The target was a DUF6922 domain-containing protein from Chloroflexota.

Target sequence: MSSMASSENTTTIEHPSSTNKLPSYTHRFFWDVDPMQLEIDEHYRYVVERLLEYGDLPAVRWLLAFFSPQDIIPVLQTSRRLSPFSANYWALFFDVNKENILCLSTPSLREPKPIWPY

Starting nanobody, numbered sequentially along the chain: QVQLQQSGGGLVQAGGSLRLSCAASGRDFEDRDMGWFRQAPGKEREFVGGIWARESVTTYADSVRGRFTISRDDAKATVYLQMNSLKPEDTAVYYCATTPRGALFSSVRSMKIWGQGTQVTVSS

Nothing was measured in the laboratory, and all structures and effects on binding were computed.

The first mutant, W52V/V57N/T59W/L104W, gave a predicted loss in binding. In the starting nanobody, W52 of CDR2 rested against target R45, P74, V75 and T78, while L104 of CDR3 lay against target D41, Y44 and D71. Valine may have covered too little of the first surface and tryptophan crowded the second, but the mutant could not be placed reliably.

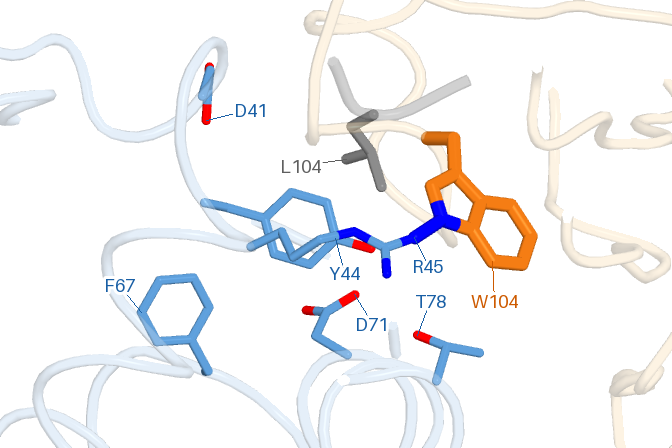
L104W near target D41, Y44 and D71, with the old side chain gray, the new one orange and target residues blue. The close-ups each come from a single predicted structure, whose polar contacts are dashed; the text follows the consensus of the predictions, so the two can differ.

E55W/R101W was also predicted to bind more weakly than the start. It removed a salt bridge between binder E55 and target R45, along with binder R101, whose positive charge sat close to that same arginine. Any relief of repulsion apparently did not compensate for the other effects of two bulky rings, and the binding geometry was uncertain.

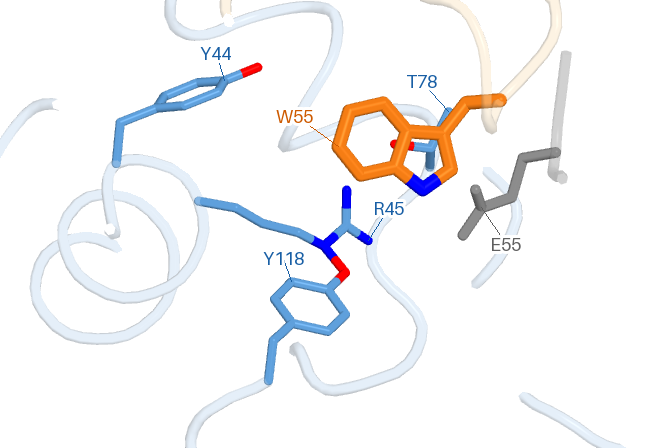
E55W near target Y44, R45 and T78.

W52Y/A53G/E55L/F105L produced a large predicted gain and became the best design so far. The pose shifted, and binder Y52 hydrogen-bonded to target Y44 while resting against it and P74. Binder L55 traded the salt bridge for contact with target T78 and L102, which offered nonpolar surface suited to leucine. Positions 53 and 105 had no steady contacts before or after. Elsewhere, binder G102 formed backbone hydrogen bonds with target Y44 and R45, although binder S106 lost its bond to target D71. The new backbone pairing may have mattered, but no single mutation could be credited.

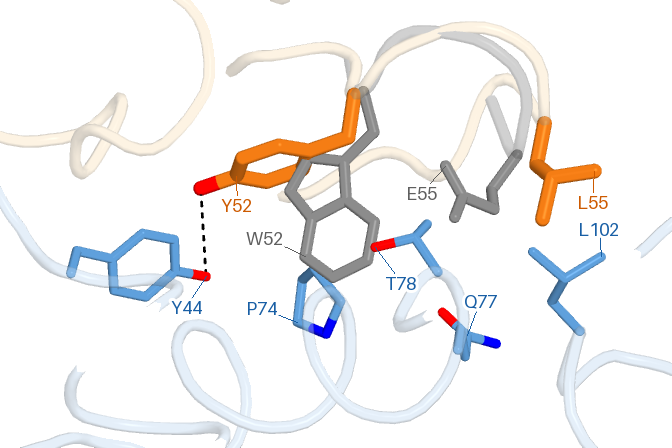
W52Y and E55L near target Y44, P74, T78 and L102, with the old binder laid onto the new pose.

With Y52R/T59I/L104M, predicted binding was much weaker, and no dependable complex emerged. The mutations removed the binder's Y52 ring and the T59 hydroxyl, which had bonded to the backbone of target Q70, and made residue 104 more flexible. An arginine at 52 might also have been repelled by target R45.

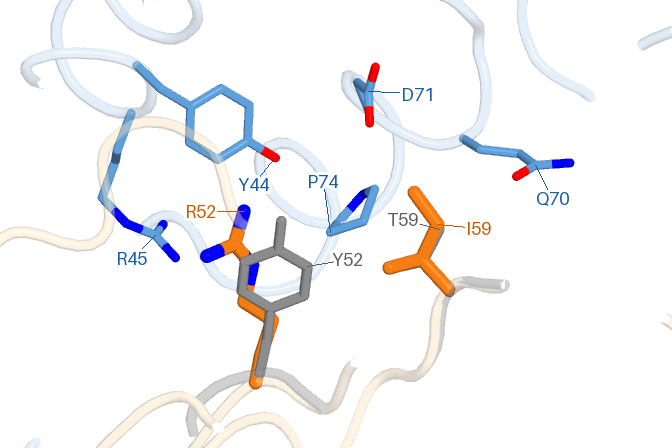
Y52R and T59I near target Y44, R45, Q70 and P74, with the mutant laid onto the earlier pose.

E30T/R54K/L104I/S107Y was predicted to be strongly deleterious. Binder E30 and R54 had made no lasting contacts, whereas L104 and S107 both engaged target D41, the serine through a hydrogen bond. Altered branching at 104 or a large ring at 107 could have disturbed this part of CDR3, though the model settled on no pose.

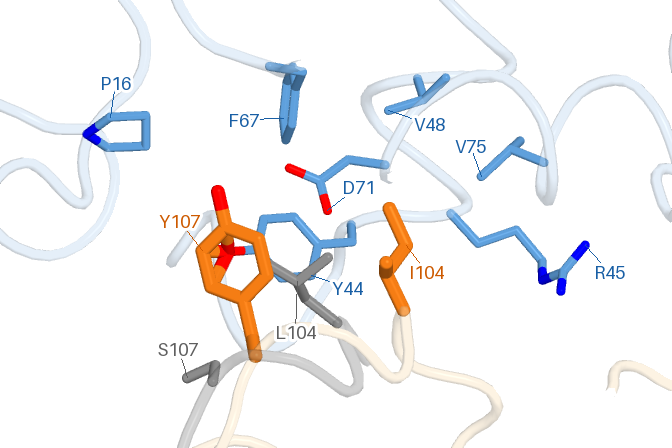
L104I and S107Y near target Y44, R45, F67 and D71.

A large predicted loss followed R27Y/L104Y/S110A/K112R. Binder Y104 kept the leucine's contacts and added a hydrogen bond to target D71, R112 preserved a salt bridge with target E42, and residue 27 stayed off the interface. Binder A110 touched target D41 but could not hydrogen-bond to it as serine had. The pose shifted, and binder Y52 lost its packing against target Y44. These modest differences did not readily explain so large a loss.

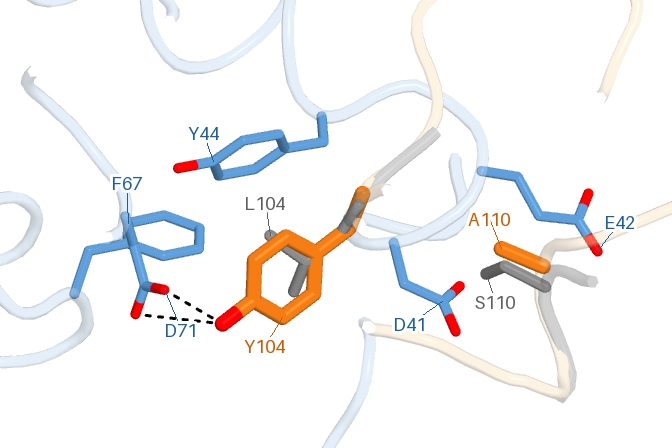
L104Y and S110A near target D41, E42, Y44 and D71.

D28S/L55Y/V57F/S107Y was predicted to bind far more weakly, and its placement was unresolved. Binder L55 and V57 had together covered target P74, Q77, T78 and L102, where two aromatic rings may have been too bulky. The mutant also gave up the hydrogen bond from binder S107 to target D41, whereas binder D28 had no stable contact to lose.

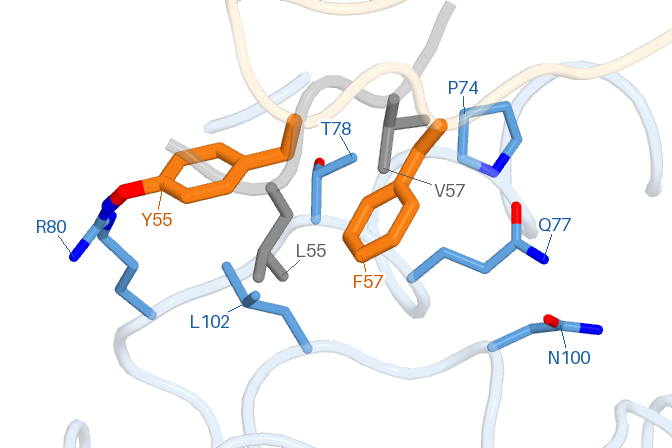
V57F and L55Y near target P74, Q77, T78 and L102.

For T59V/G102I, the predicted loss was again large. Valine could not reproduce the hydrogen bond from binder T59 to target Q70. Binder G102 had paired with the backbone of target Y44 and R45, a close approach that a branched side chain might obstruct. Without a credible pose, the two explanations could not be separated.

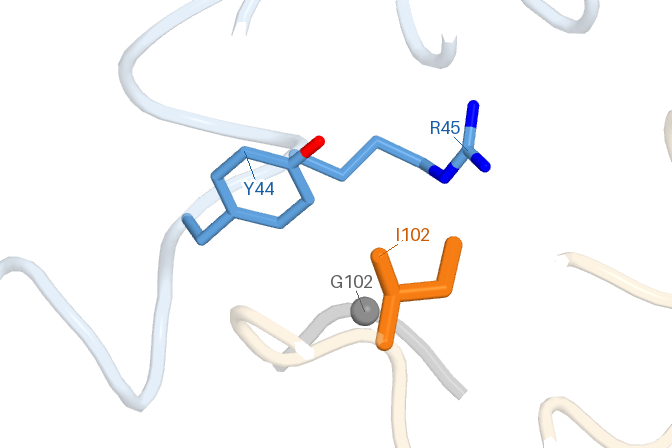
G102I near target Y44 and R45, with the mutant laid onto the earlier pose.

E30I/R54Y/S110Y made predicted binding much weaker and left the complex ill-defined. Of the three binder residues replaced, only S110 had a steady contact, a hydrogen bond to target D41. Tyrosine may have been too large there, although indirect effects of the other mutations on loop shape remained possible.

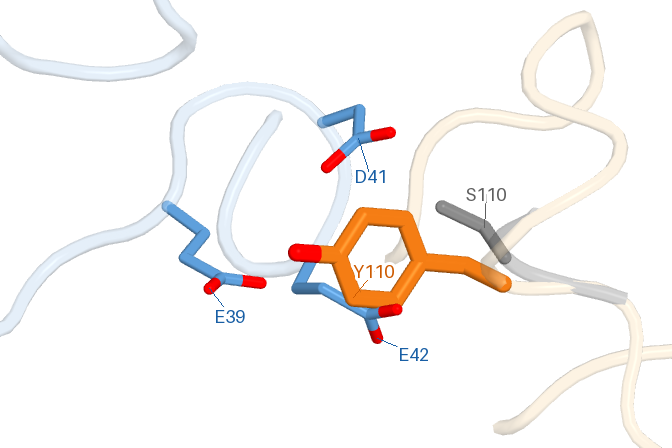
S110Y near target E39, D41 and E42, with the mutant laid onto the earlier pose.

P100K/S106R/S110A was predicted to be beneficial and was carried forward as the best design so far. Binder S106 had only grazed target D71, but arginine reached it to form a salt bridge. Binder K100 touched target E42, where proline had made no steady contact, and A110 lay against target D41 without the serine's hydrogen bond. Two added positive charges plausibly suited this acidic surface. S110A had now appeared in both a predicted loss and a predicted gain, so its own effect was unclear.

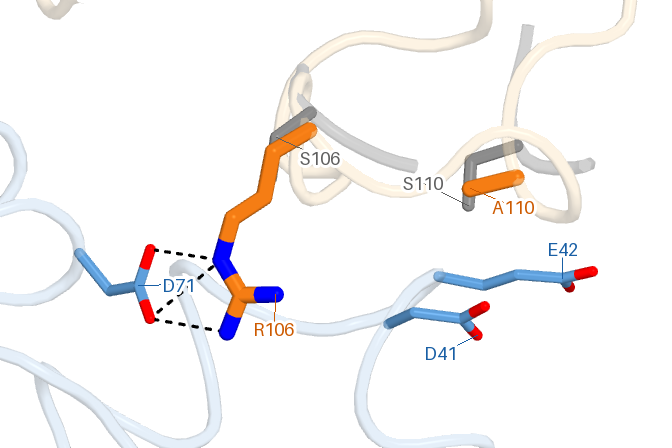
S110A and S106R near target D41, E42 and D71.

V57I/R106H was predicted to be deleterious. Binder I57 retained contact with target Q77 and T78 but lost P74. Binder H106 still reached target D71, though through a hydrogen bond in place of the salt bridge. Since histidine is mostly uncharged at neutral pH, the result was consistent with a preference for positive charge at 106.

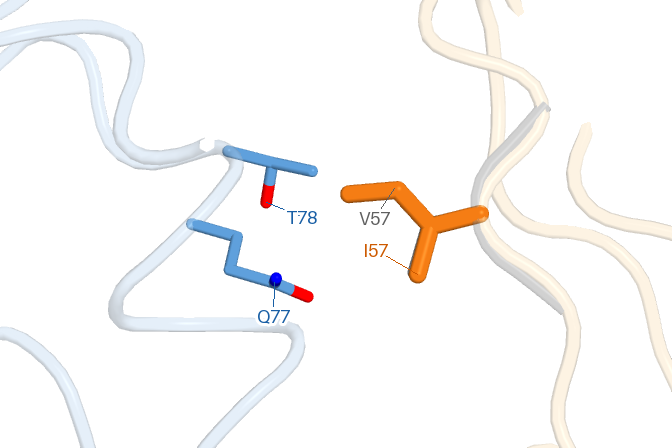
V57I near target Q77 and T78, with the old binder laid onto the new pose.

Predicted binding was far weaker for T59Q/L104T/A110Y, which found no trustworthy pose. Binder T59 by now only brushed target Q70, making the CDR3 mutations likelier causes. Threonine offered less nonpolar surface to target Y44 than leucine had, and tyrosine at 110 again put bulk beside target D41.

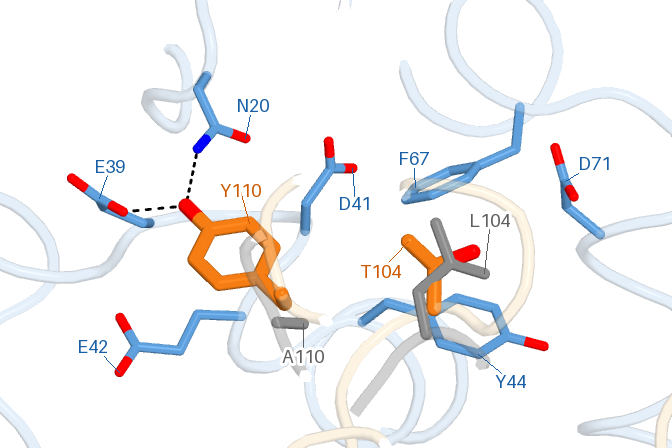
L104T and A110Y near target D41, E42, Y44 and D71.

Y52H/L55E/L104V/R106F likewise brought a large predicted loss. It shrank the binder's ring against target Y44 and P74, put a charge where leucine had met target T78 and L102, shortened residue 104 and abolished the salt bridge to target D71. With so many changes and no reliable structure, the cause could not be assigned.

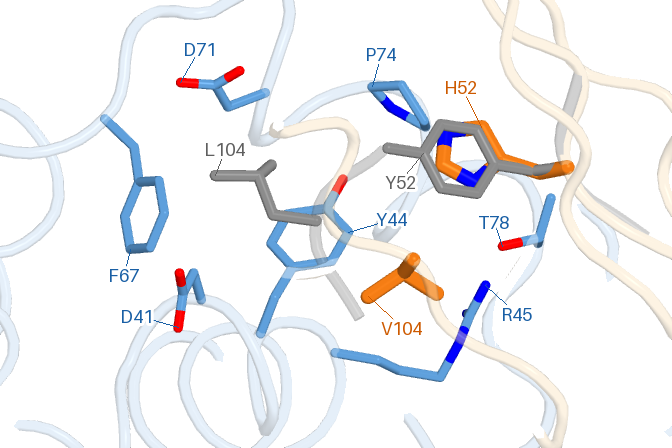
L104V and Y52H near target D41, Y44, D71 and P74, with the mutant laid onto the earlier pose.

Y52W/L55G/R106S was predicted to bind more weakly than the best design so far. Binder W52 contacted target R45 and P74 but not Y44. Glycine at 55 gave up the leucine's contacts, binder V57 lost target Q77, and serine at 106 scarcely reached target D71. Reduced packing and the missing salt bridge could both have contributed.

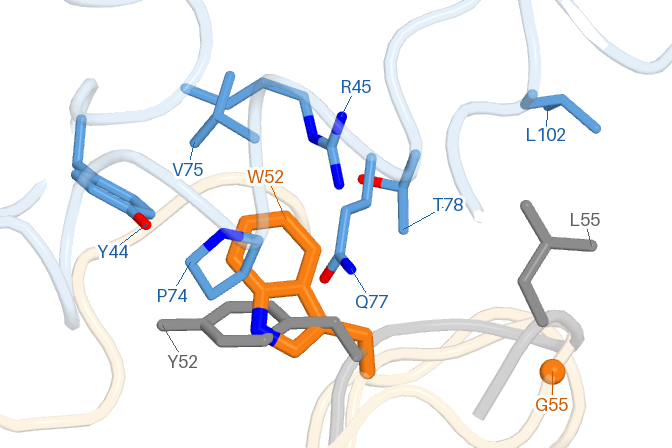
Y52W and L55G near target R45, P74, T78 and L102.

L55K/A103P/L104I/S107P was predicted to be highly deleterious, with no well-supported pose. Binder A103 had touched target E42, and L104 and S107 had hydrogen-bonded to target D41. Proline lacks an amide hydrogen and restricts the backbone, so two of them may have distorted this stretch of CDR3. Lysine at 55 also brought positive charge toward target R45.

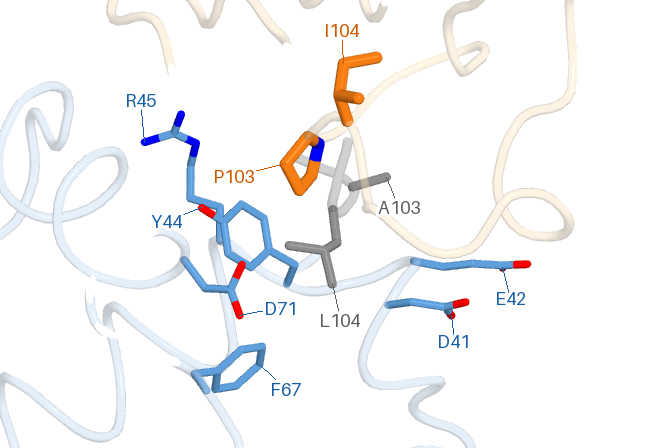
L104I and A103P near target D41, E42 and Y44, with the mutant laid onto the earlier pose.

Y52W/L55D yielded a predicted gain and became the best design so far. Binder W52 now spanned target Y44, R45, P74, V75 and T78, where tyrosine had met only Y44 and P74. Binder D55 kept contact with target T78 but not L102. Binder D33 regained its starting salt bridge with target R45, and binder R101 and R109 gained contacts with target R45 and E39, respectively, while V57 lost target Q77 and T78. Because Y52W had also featured in a predicted loss, any benefit of the larger ring seemed to depend on the residues at 55, 106 or both.

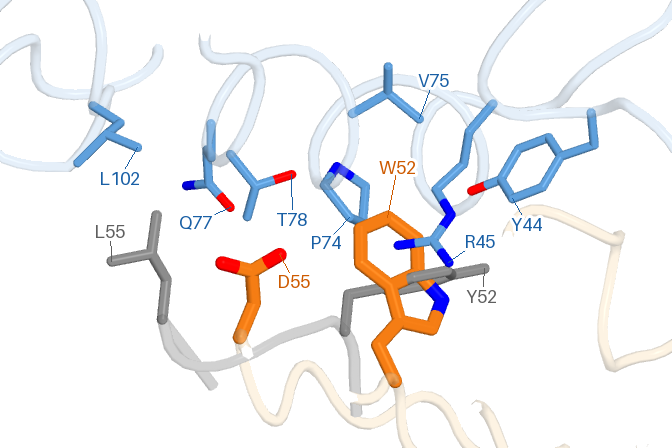
Y52W and L55D near target Y44, R45, P74, V75 and T78.

D33E/K100E/R106N caused a large predicted loss, and the binder could no longer be positioned with confidence. It lengthened the CDR1 side chain paired with target R45, reversed the charge at binder position 100 near the acidic patch, and removed the salt bridge to target D71. Poorer charge complementarity was a plausible cause.

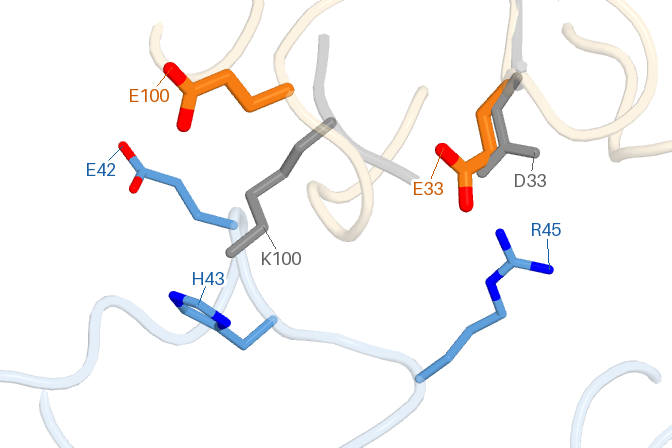
D33E and K100E near target E42, H43 and R45, with the mutant laid onto the earlier pose.

The best design overall was therefore the one produced by Y52W/L55D. It differed from the start by A53G/E55D/P100K/F105L/S106R/S110A, with tryptophan restored at 52. It had a confidently modelled interface and was predicted to bind far more tightly than the starting nanobody.

Final sequence: QVQLQQSGGGLVQAGGSLRLSCAASGRDFEDRDMGWFRQAPGKEREFVGGIWGRDSVTTYADSVRGRFTISRDDAKATVYLQMNSLKPEDTAVYYCATTKRGALLRSVRAMKIWGQGTQVTVSS

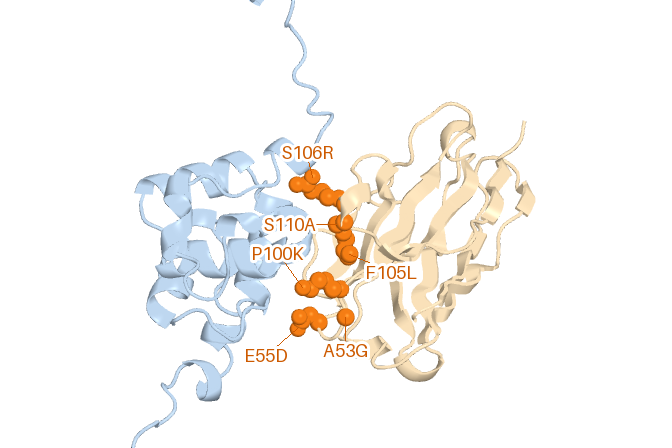
The whole final complex, with the target pale blue, the binder pale orange and side chains differing from the start as orange spheres.

For this target, the predictions favored a binder whose CDR3 backbone paired with target D41, Y44 and R45 through glycine at 102 and leucine at 104, with small residues at 103, 107 and 110. They favored positive side chains facing the acidic surface, with binder R106 against target D71, R109 against E39, D41 and E42, and K112 against E42. A large aromatic residue at binder position 52 covered target Y44, P74 and their neighbors, while binder D33 paired with target R45. Leucine and aspartate at binder position 55 each accompanied a predicted gain while touching target T78.

The predictions disfavored replacing binder L104, adding bulk at 102, 107 or 110, placing prolines at 103 and 107, and removing the charge at 106. Every mutant combined several mutations, so these preferences were inferences from combinations, and none was established for a single residue.